Interviewer: A valine on a loop sits at the heart of this site, between an acidic helix and the loop's other polar and nonpolar side chains. The target is a COG4315 family predicted lipoprotein from Actinomycetes.

Target sequence: MKVSQTAVGQVLADQTGRTLYAFTKDKDKPAACDADCVAVWPVMAGKAAAGDGVTASLLGEAKESDSLTQVTYKGWPLYYYVGDSVPGDVNGTGIDTAWFPLSPDGSLLKTQP

Starting binder: ESIRERERREMEEMLENLEAFFRTLLEMGKLSPEVREEVEEKIRYIRERLENGADYYEFKREVNEVIKFMIREMMRRKKQ

Structure prediction before any mutation:
């Protein structure tokens, strides 16, 4: 996991620079993102290491099943967005007023360039 | 790596991502046969654009529009 500079500021990204998102409804109930939702917002599965600018103590994991572990940051399960084509894209920002990138401090970045 | 080489590599990645999303929706049964054929045609066109040296930003917009089309059609079918 690393920090990427984008049009909305510094965001968390995977090692290839792909932006990571939080889903605000995950605070309301487990599995708020169903299979159709996950097709559009694939989960960041497995484990992640903290690169420069990433706060390792905020990085975690959530078991979604016996065979699936999702990366978390400051308690937020992390996702990709299928509409992001290249590193640095932030096209998922603000969708449904519920999907946002994360800053390195774990706060959600609202839609402002 | 030259600007053209980087742009070509990124456009190839865009196409790979588009194709992977299409395959996912096919496996889930989320696209009607008519939409499936339309998406196949759009992907063939995009692949041809890549081979013919399309403009980077034009290509990116075209890929994103096909992805958005598939999302809309998936949501329409879910409602049924």
């Amino acid at each position: 996991m690393k920090v990427s500079q984008t049009a909305v500021g510094q965001v968390l990204a995977d090692q290839t620079g792909r932006t990571l998102y939080a889903f605000t409804k995950d605070k309301d109930k487990p599995a708020a993102c169903d299979a159709d939702c996950v097709a559009v917002w694939p989960v960041m599965a497995g484990k992640a290491a903290a690169g420069d600018g990433v706060t390792a103590s905020l990085l975690g994991e959530a078991k979604e099943s016996d065979s699936l572990t999702q990366v978390t940051y400051k308690g937020w399960p992390l996702y990709y967005y299928v509409g992001d084509s290249v590193p640095g894209d932030v096209n998922g920002t603000g969708i449904d007023t519920a999907w946002f990138p994360l800053s390195p401090d774990g706060s959600l970045l609202k839609t402002q360039p | 790596e030259s600007i053209r080489e980087r742009e070509r590599r990124e456009m190839e990645e865009m196409l790979e991502n588009l194709e992977a999303f299409f395959r996912t929706l096919l496996e889930m049964g989320k696209l009607s046969p008519e939409v499936r054929e339309e998406v196949e045609e759009k992907i063939r066109y995009i692949r041809e654009r890549l081979e013919n040296g399309a403009d980077y930003y034009e290509f990116k917009r075209e890929v994103n529009e096909v992805i958005k089309f598939m999302i809309r059609e998936m949501m329409r079918r879910k409602k049924q």

How do they meet?

Designer: That valine, target Val82, lies against binder Phe21 on helix 1 and Ile67 on helix 3. All structures and outcomes here are computed, so experiments might tell a different story. Each design mutates the template, meaning the best binder so far.

Interviewer: What happens with glutamate 10 to alanine, phenylalanine 21 to tyrosine, lysine 30 to arginine and isoleucine 71 to threonine?

Designer: The design ranks far worse and cannot be placed reliably. Binder Phe21 and Ile71 normally cover target Val82 and Val40, nonpolar surfaces that may suit hydroxyl groups poorly.

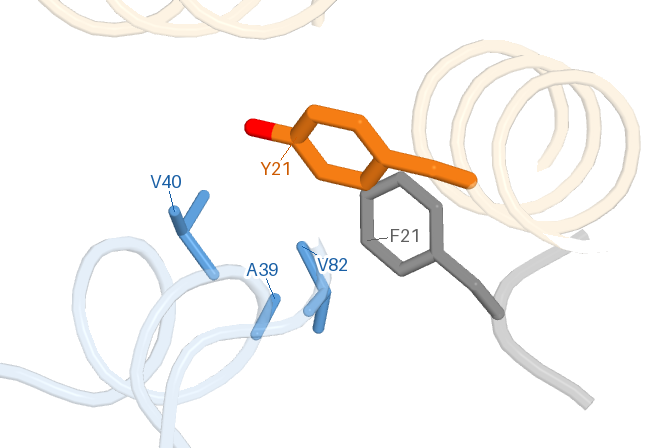
Phenylalanine 21 to tyrosine, old side chain gray and new orange, with target Ala39, Val40 and Val82 in blue. Each close-up shows one of several predicted models, with close polar atoms joined by dashes; the text counts only contacts that most of the models share.

Interviewer: Tyrosine 56 to methionine and methionine 74 to isoleucine?

Designer: Predicted binding is greatly reduced. Position 56 loses its light touch on target Val86, position 74 still grazes Asp36 and Val40, and binder Lys78 loses its salt bridge to Asp36. These changes hardly explain the drop.

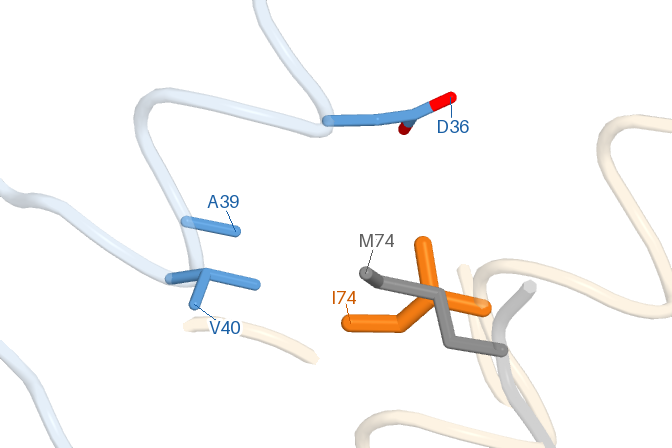
Methionine 74 to isoleucine, near target Asp36, Ala39 and Val40.

Interviewer: Valine 63 to leucine with lysine 78 to alanine?

Designer: That scores below the template. Leucine only brushes target Ser85, while alanine gives up salt bridges to target Asp34 and Asp36, a plausible cost.

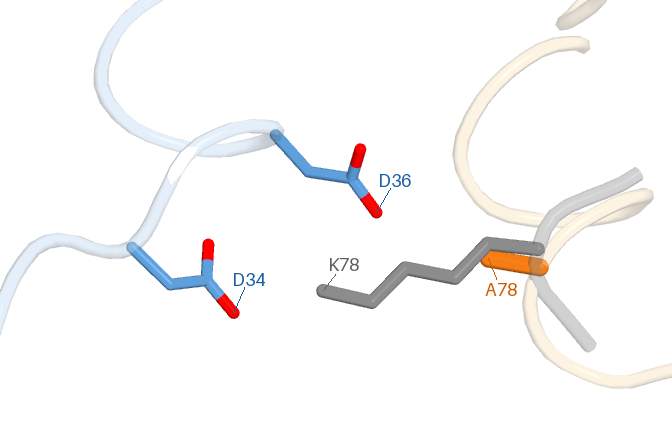
Lysine 78 to alanine, near target Asp34 and Asp36.

Interviewer: Asparagine 17 to aspartate and tyrosine 56 to phenylalanine?

Designer: It ranks worse. Aspartate trades a hydrogen bond to the target's Val82 backbone for a salt bridge with target Arg18, perhaps a poor exchange. Position 56 still skims target Val86.

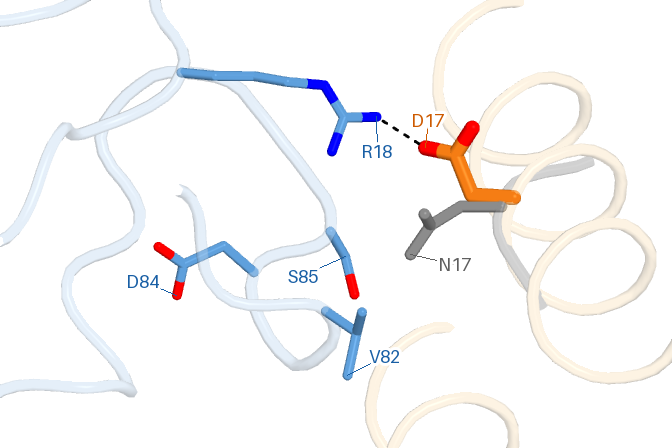
Asparagine 17 to aspartate, near target Arg18 and Val82.

Interviewer: What about glutamate 10 to aspartate, methionine 14 to arginine, asparagine 17 to histidine and threonine 24 to serine?

Designer: This is inferior by the score. Histidine bonds to the target backbone at Val82 and Asp84, and arginine pairs with target Asp89. But binder Lys60 loses that same aspartate and binder Asn64 its bond to Ser85, so new contacts may simply displace old ones.

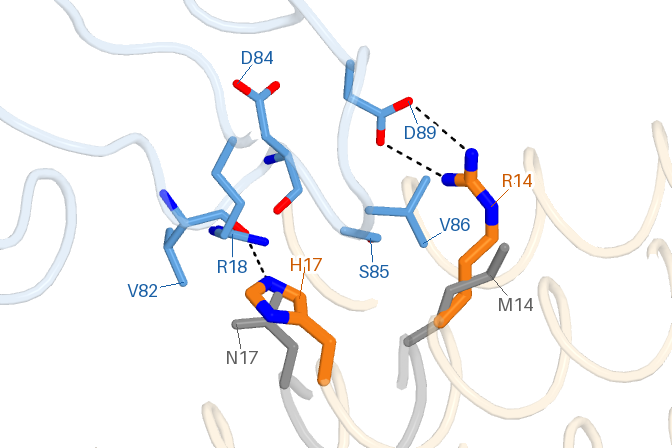
Asparagine 17 to histidine and methionine 14 to arginine, near target Val82, Asp84 and Asp89.

Interviewer: Glutamate 10 to tyrosine, glutamate 13 to leucine, glutamate 40 to arginine and phenylalanine 59 to tyrosine?

Designer: Predicted binding is improved, and all four enter the template. Tyr10 extends the binder's cover from target Val86 to Pro87, and the leucine brushes Ser85, though binder Asn64 loses its bond there. Positions 40 and 59 make no lasting contact. Aromatic rings suit proline, which may explain the gain, but no mutation is isolated.

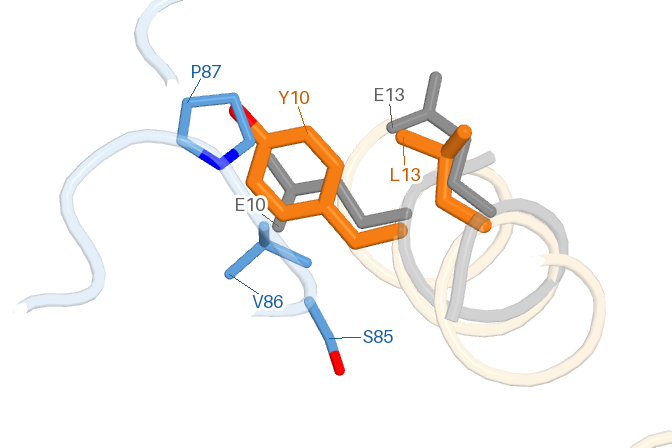
Glutamate 10 to tyrosine and glutamate 13 to leucine, near target Ser85, Val86 and Pro87.

Interviewer: Methionine 14 to lysine, asparagine 17 to glutamine, leucine 25 to glutamate and methionine 28 to aspartate?

Designer: The design scores far below the template, with no dependable placement. Charges replace nonpolar side chains beside target Val86 and Ala39, probably a mismatch, and glutamine may overshoot the asparagine's hydrogen bonds.

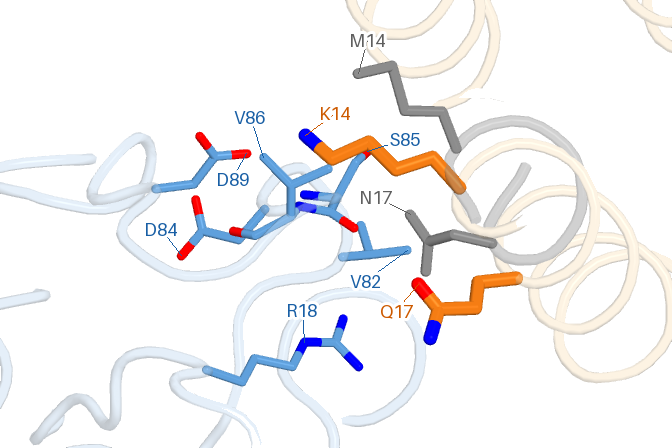
Asparagine 17 to glutamine and methionine 14 to lysine, overlaid on the template's pose near target Val82, Ser85 and Val86.

Interviewer: Leucine 25 to serine and isoleucine 71 to leucine?

Designer: That ranks much worse. Isoleucine reaches target Val40, Tyr81 and Val82, whereas leucine keeps only Val40, so branching may matter. Serine leaves target Ala39, and binder Lys60 and Ile67 lose their hold on the loop.

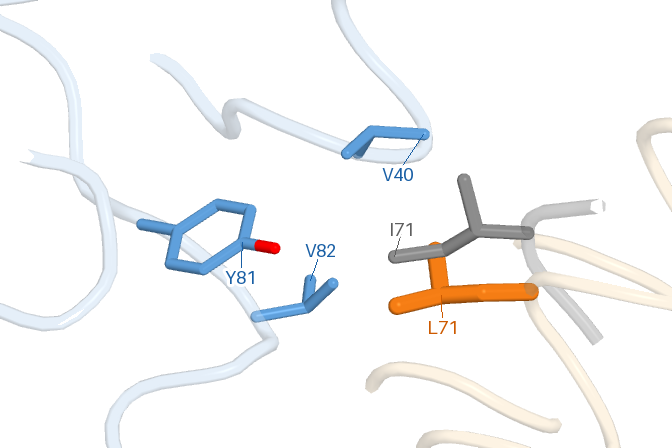
Isoleucine 71 to leucine, near target Val40, Tyr81 and Val82.

Interviewer: Glutamate 12 to arginine and methionine 74 to phenylalanine?

Designer: Predicted binding is essentially unchanged, so the template stays. The ring spreads from target Val40 onto Asp36 and Ala39, perhaps offset by binder Lys78 losing its Asp36 bridge. Position 12 stays clear of the target.

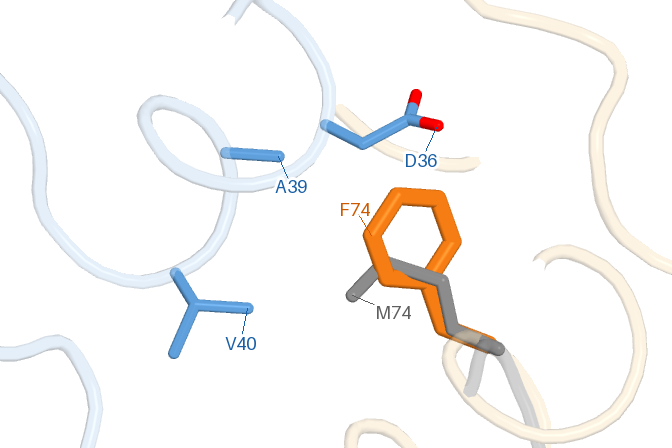
Methionine 74 to phenylalanine, near target Asp36, Ala39 and Val40.

Interviewer: Tyrosine 10 to lysine, asparagine 64 to methionine, methionine 75 to leucine and lysine 78 to arginine?

Designer: It scores about level and is not kept. Position 10 loses target Pro87, but the new methionine settles against target Gly83 and Asn91, possibly compensating. Arginine preserves the bridges to target Asp34 and Asp36.

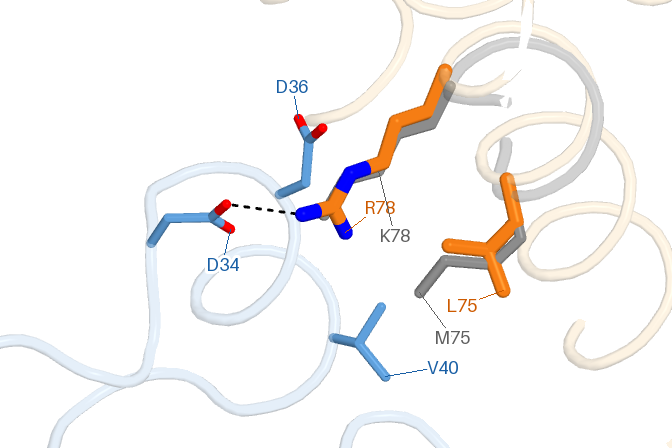
Lysine 78 to arginine and methionine 75 to leucine, near target Asp34, Asp36 and Val40.

Interviewer: Leucine 13 to alanine, phenylalanine 21 to threonine, lysine 60 to leucine and isoleucine 71 to threonine?

Designer: This is far inferior by the score, and its position is uncertain. Small polar threonines probably cannot cover target Val82 and Val40, and leucine has no charge for target Asp89.

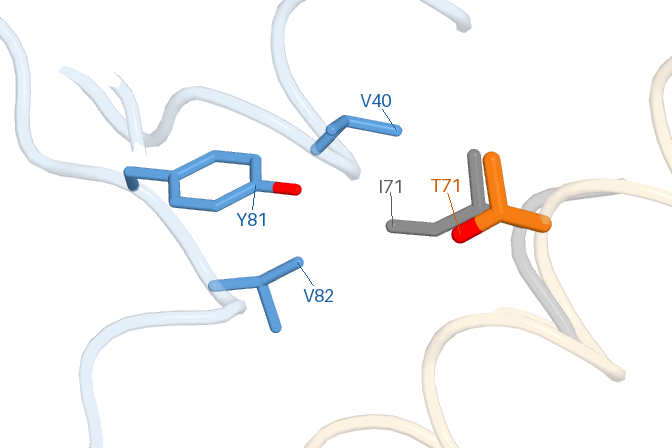
Isoleucine 71 to threonine, overlaid on the template's pose near target Val40, Tyr81 and Val82.

Interviewer: Glutamate 12 to arginine, leucine 26 to glutamate, methionine 28 to arginine and lysine 79 to alanine?

Designer: It ranks about the same, leaving the template in place. Position 28 swaps packing against target Ala39 for a hydrogen bond to the Ala35 backbone, apparently an even trade. The other mutations lie outside the interface.

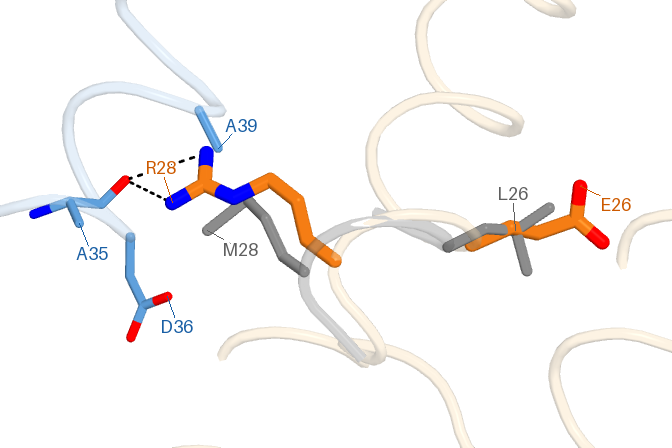
Methionine 28 to arginine and leucine 26 to glutamate, with target Ala35, Asp36 and Ala39.

Interviewer: Asparagine 17 to glutamine and lysine 78 to valine?

Designer: Predicted binding is sharply reduced. The longer amide loses the hydrogen bonds to target Val82 and Ser85, while valine touches target Asp36 but bridges neither aspartate. Either loss could be responsible.

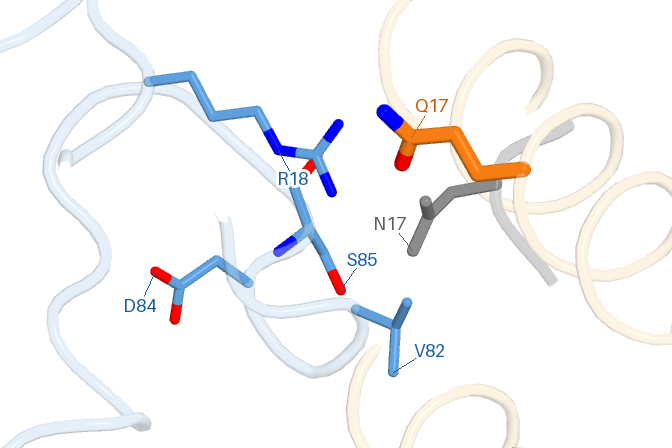
Asparagine 17 to glutamine, near target Arg18, Val82 and Ser85.

Interviewer: Tyrosine 10 to threonine and isoleucine 71 to tryptophan?

Designer: That scores far below the template. Tryptophan keeps target Val40, reaches Cys37 and Trp41 and bonds to Asp96, but abandons Tyr81 and Val82. Threonine loses target Pro87. The new contacts seem not to replace those on the loop.

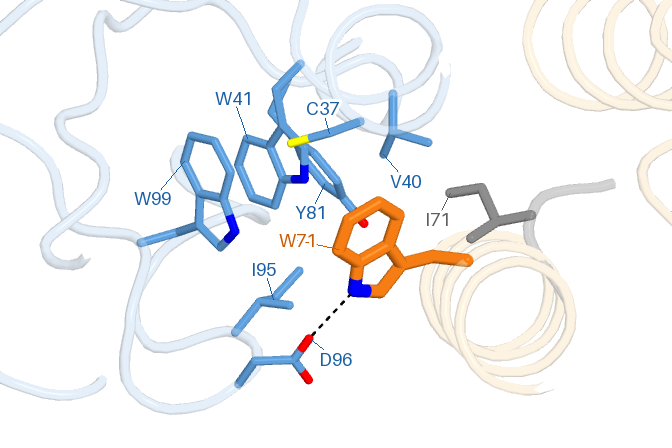
Isoleucine 71 to tryptophan, near target Cys37, Val40, Trp41 and Asp96.

Interviewer: Asparagine 64 to arginine and lysine 78 to proline?

Designer: The design ranks worse. Arginine gains a hydrogen bond to target Asn91, but proline loses target Asp34 and Asp36 and may disturb the helix.

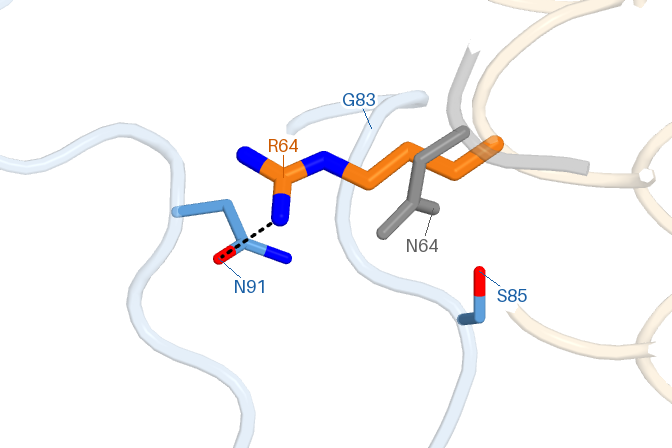
Asparagine 64 to arginine, near target Gly83, Ser85 and Asn91.

Interviewer: Leucine 13 to isoleucine, lysine 30 to tyrosine, lysine 60 to valine and methionine 74 to arginine?

Designer: By the score it is far inferior. The salt bridge to target Asp36 passes from position 30 to 74, and the one to target Asp89 disappears. The binder shifts, and its Asn17 loses the Val82 backbone, suggesting a poorer fit along the loop.

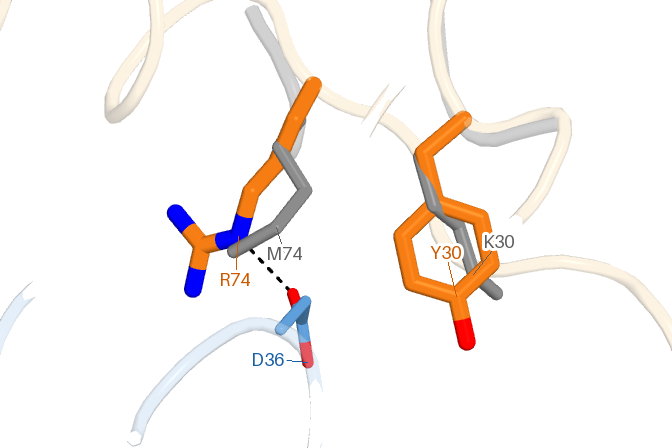
Methionine 74 to arginine and lysine 30 to tyrosine near target Asp36, with the old binder overlaid on the new pose.

Interviewer: Glutamate 48 to arginine and isoleucine 67 to phenylalanine?

Designer: This scores above the template, and both mutations are carried forward. Phenylalanine covers target Val82 and Gly83 as isoleucine does, while binder Leu13, Asn17 and Asn64 gain contacts with target Val86, Ser85 and Asn91, respectively. A flat ring may fit better over glycine, although the arginine, which has no stable contact, could help through its charge.

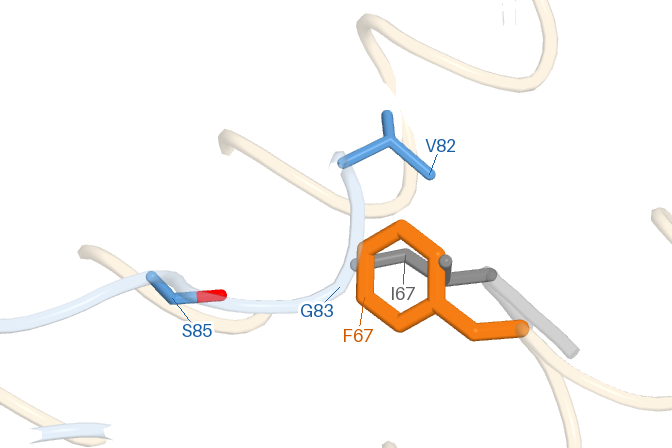
Isoleucine 67 to phenylalanine, near target Val82, Gly83 and Ser85.

Interviewer: Methionine 14 to proline, asparagine 17 to phenylalanine, lysine 30 to alanine and tyrosine 56 to glutamate?

Designer: Predicted binding is much reduced. Proline loses target Val86 and probably distorts helix 1, and phenylalanine lacks the asparagine's hydrogen bonds. Salt bridges from positions 30 and 60 to target Asp36 and Asp89 also vanish.

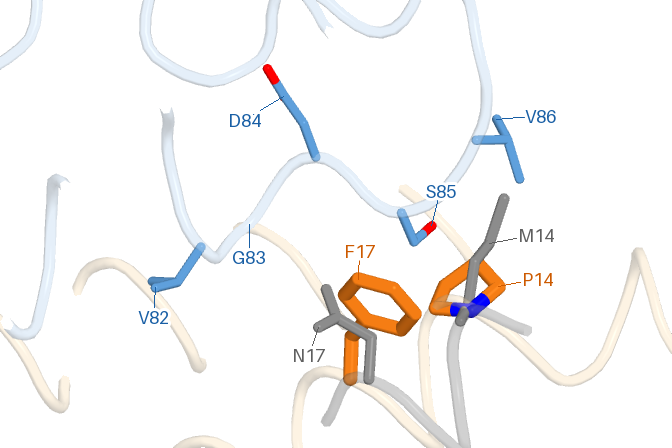
Asparagine 17 to phenylalanine and methionine 14 to proline, near target Val82, Ser85 and Val86.

Interviewer: Glutamate 51 to arginine and glutamate 62 to leucine?

Designer: It ranks about level and is not adopted. Neither position engages the target before or after.

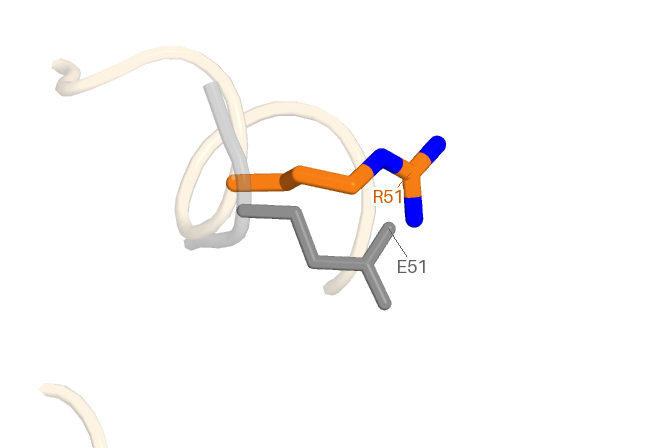
Glutamate 51 to arginine, with no target residue close enough to show.

Interviewer: Which design is best overall?

Designer: The one combining glutamate 10 to tyrosine, glutamate 13 to leucine, glutamate 40 to arginine, glutamate 48 to arginine, phenylalanine 59 to tyrosine and isoleucine 67 to phenylalanine. It ranks far better than the start, with a confidently predicted interface.

Its sequence: ESIRERERRYMELMLENLEAFFRTLLEMGKLSPEVREEVREKIRYIRRRLENGADYYEYKREVNEVFKFMIREMMRRKKQ

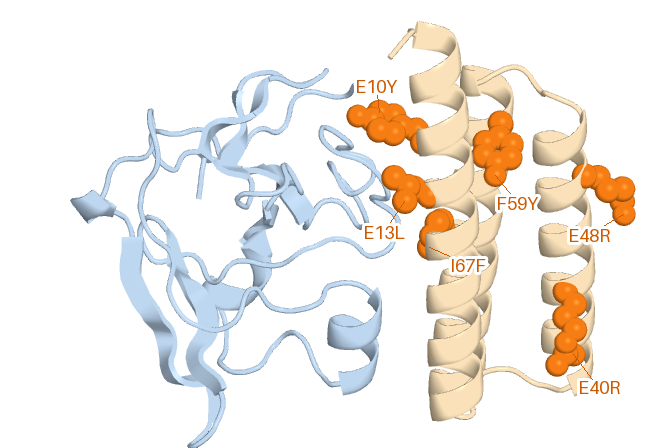
The final complex, target pale blue and binder pale orange, with side chains that differ from the start as orange spheres.

Interviewer: What does this target want from a binder?

Designer: The predictions favor nonpolar cover along the target loop: binder Phe21 and Phe67 over Val82, Tyr10, Leu13 and Met14 around Val86, and Ile71 between Val40 and Tyr81. They also favor a short amide at binder position 17, bonding to the Val82 backbone and Ser85, and positive side chains at 30, 60 and 78 facing target Asp36, Asp89 and Asp34. Binder positions 28, 64 and 74 appear more flexible, accepting arginine, methionine and phenylalanine, respectively.

Because the mutations come in groups, individual roles remain inferences. Still, the predictions argue against replacing binder Asn17, Phe21 or Ile71, removing those positive charges, or putting proline into the contacting helices.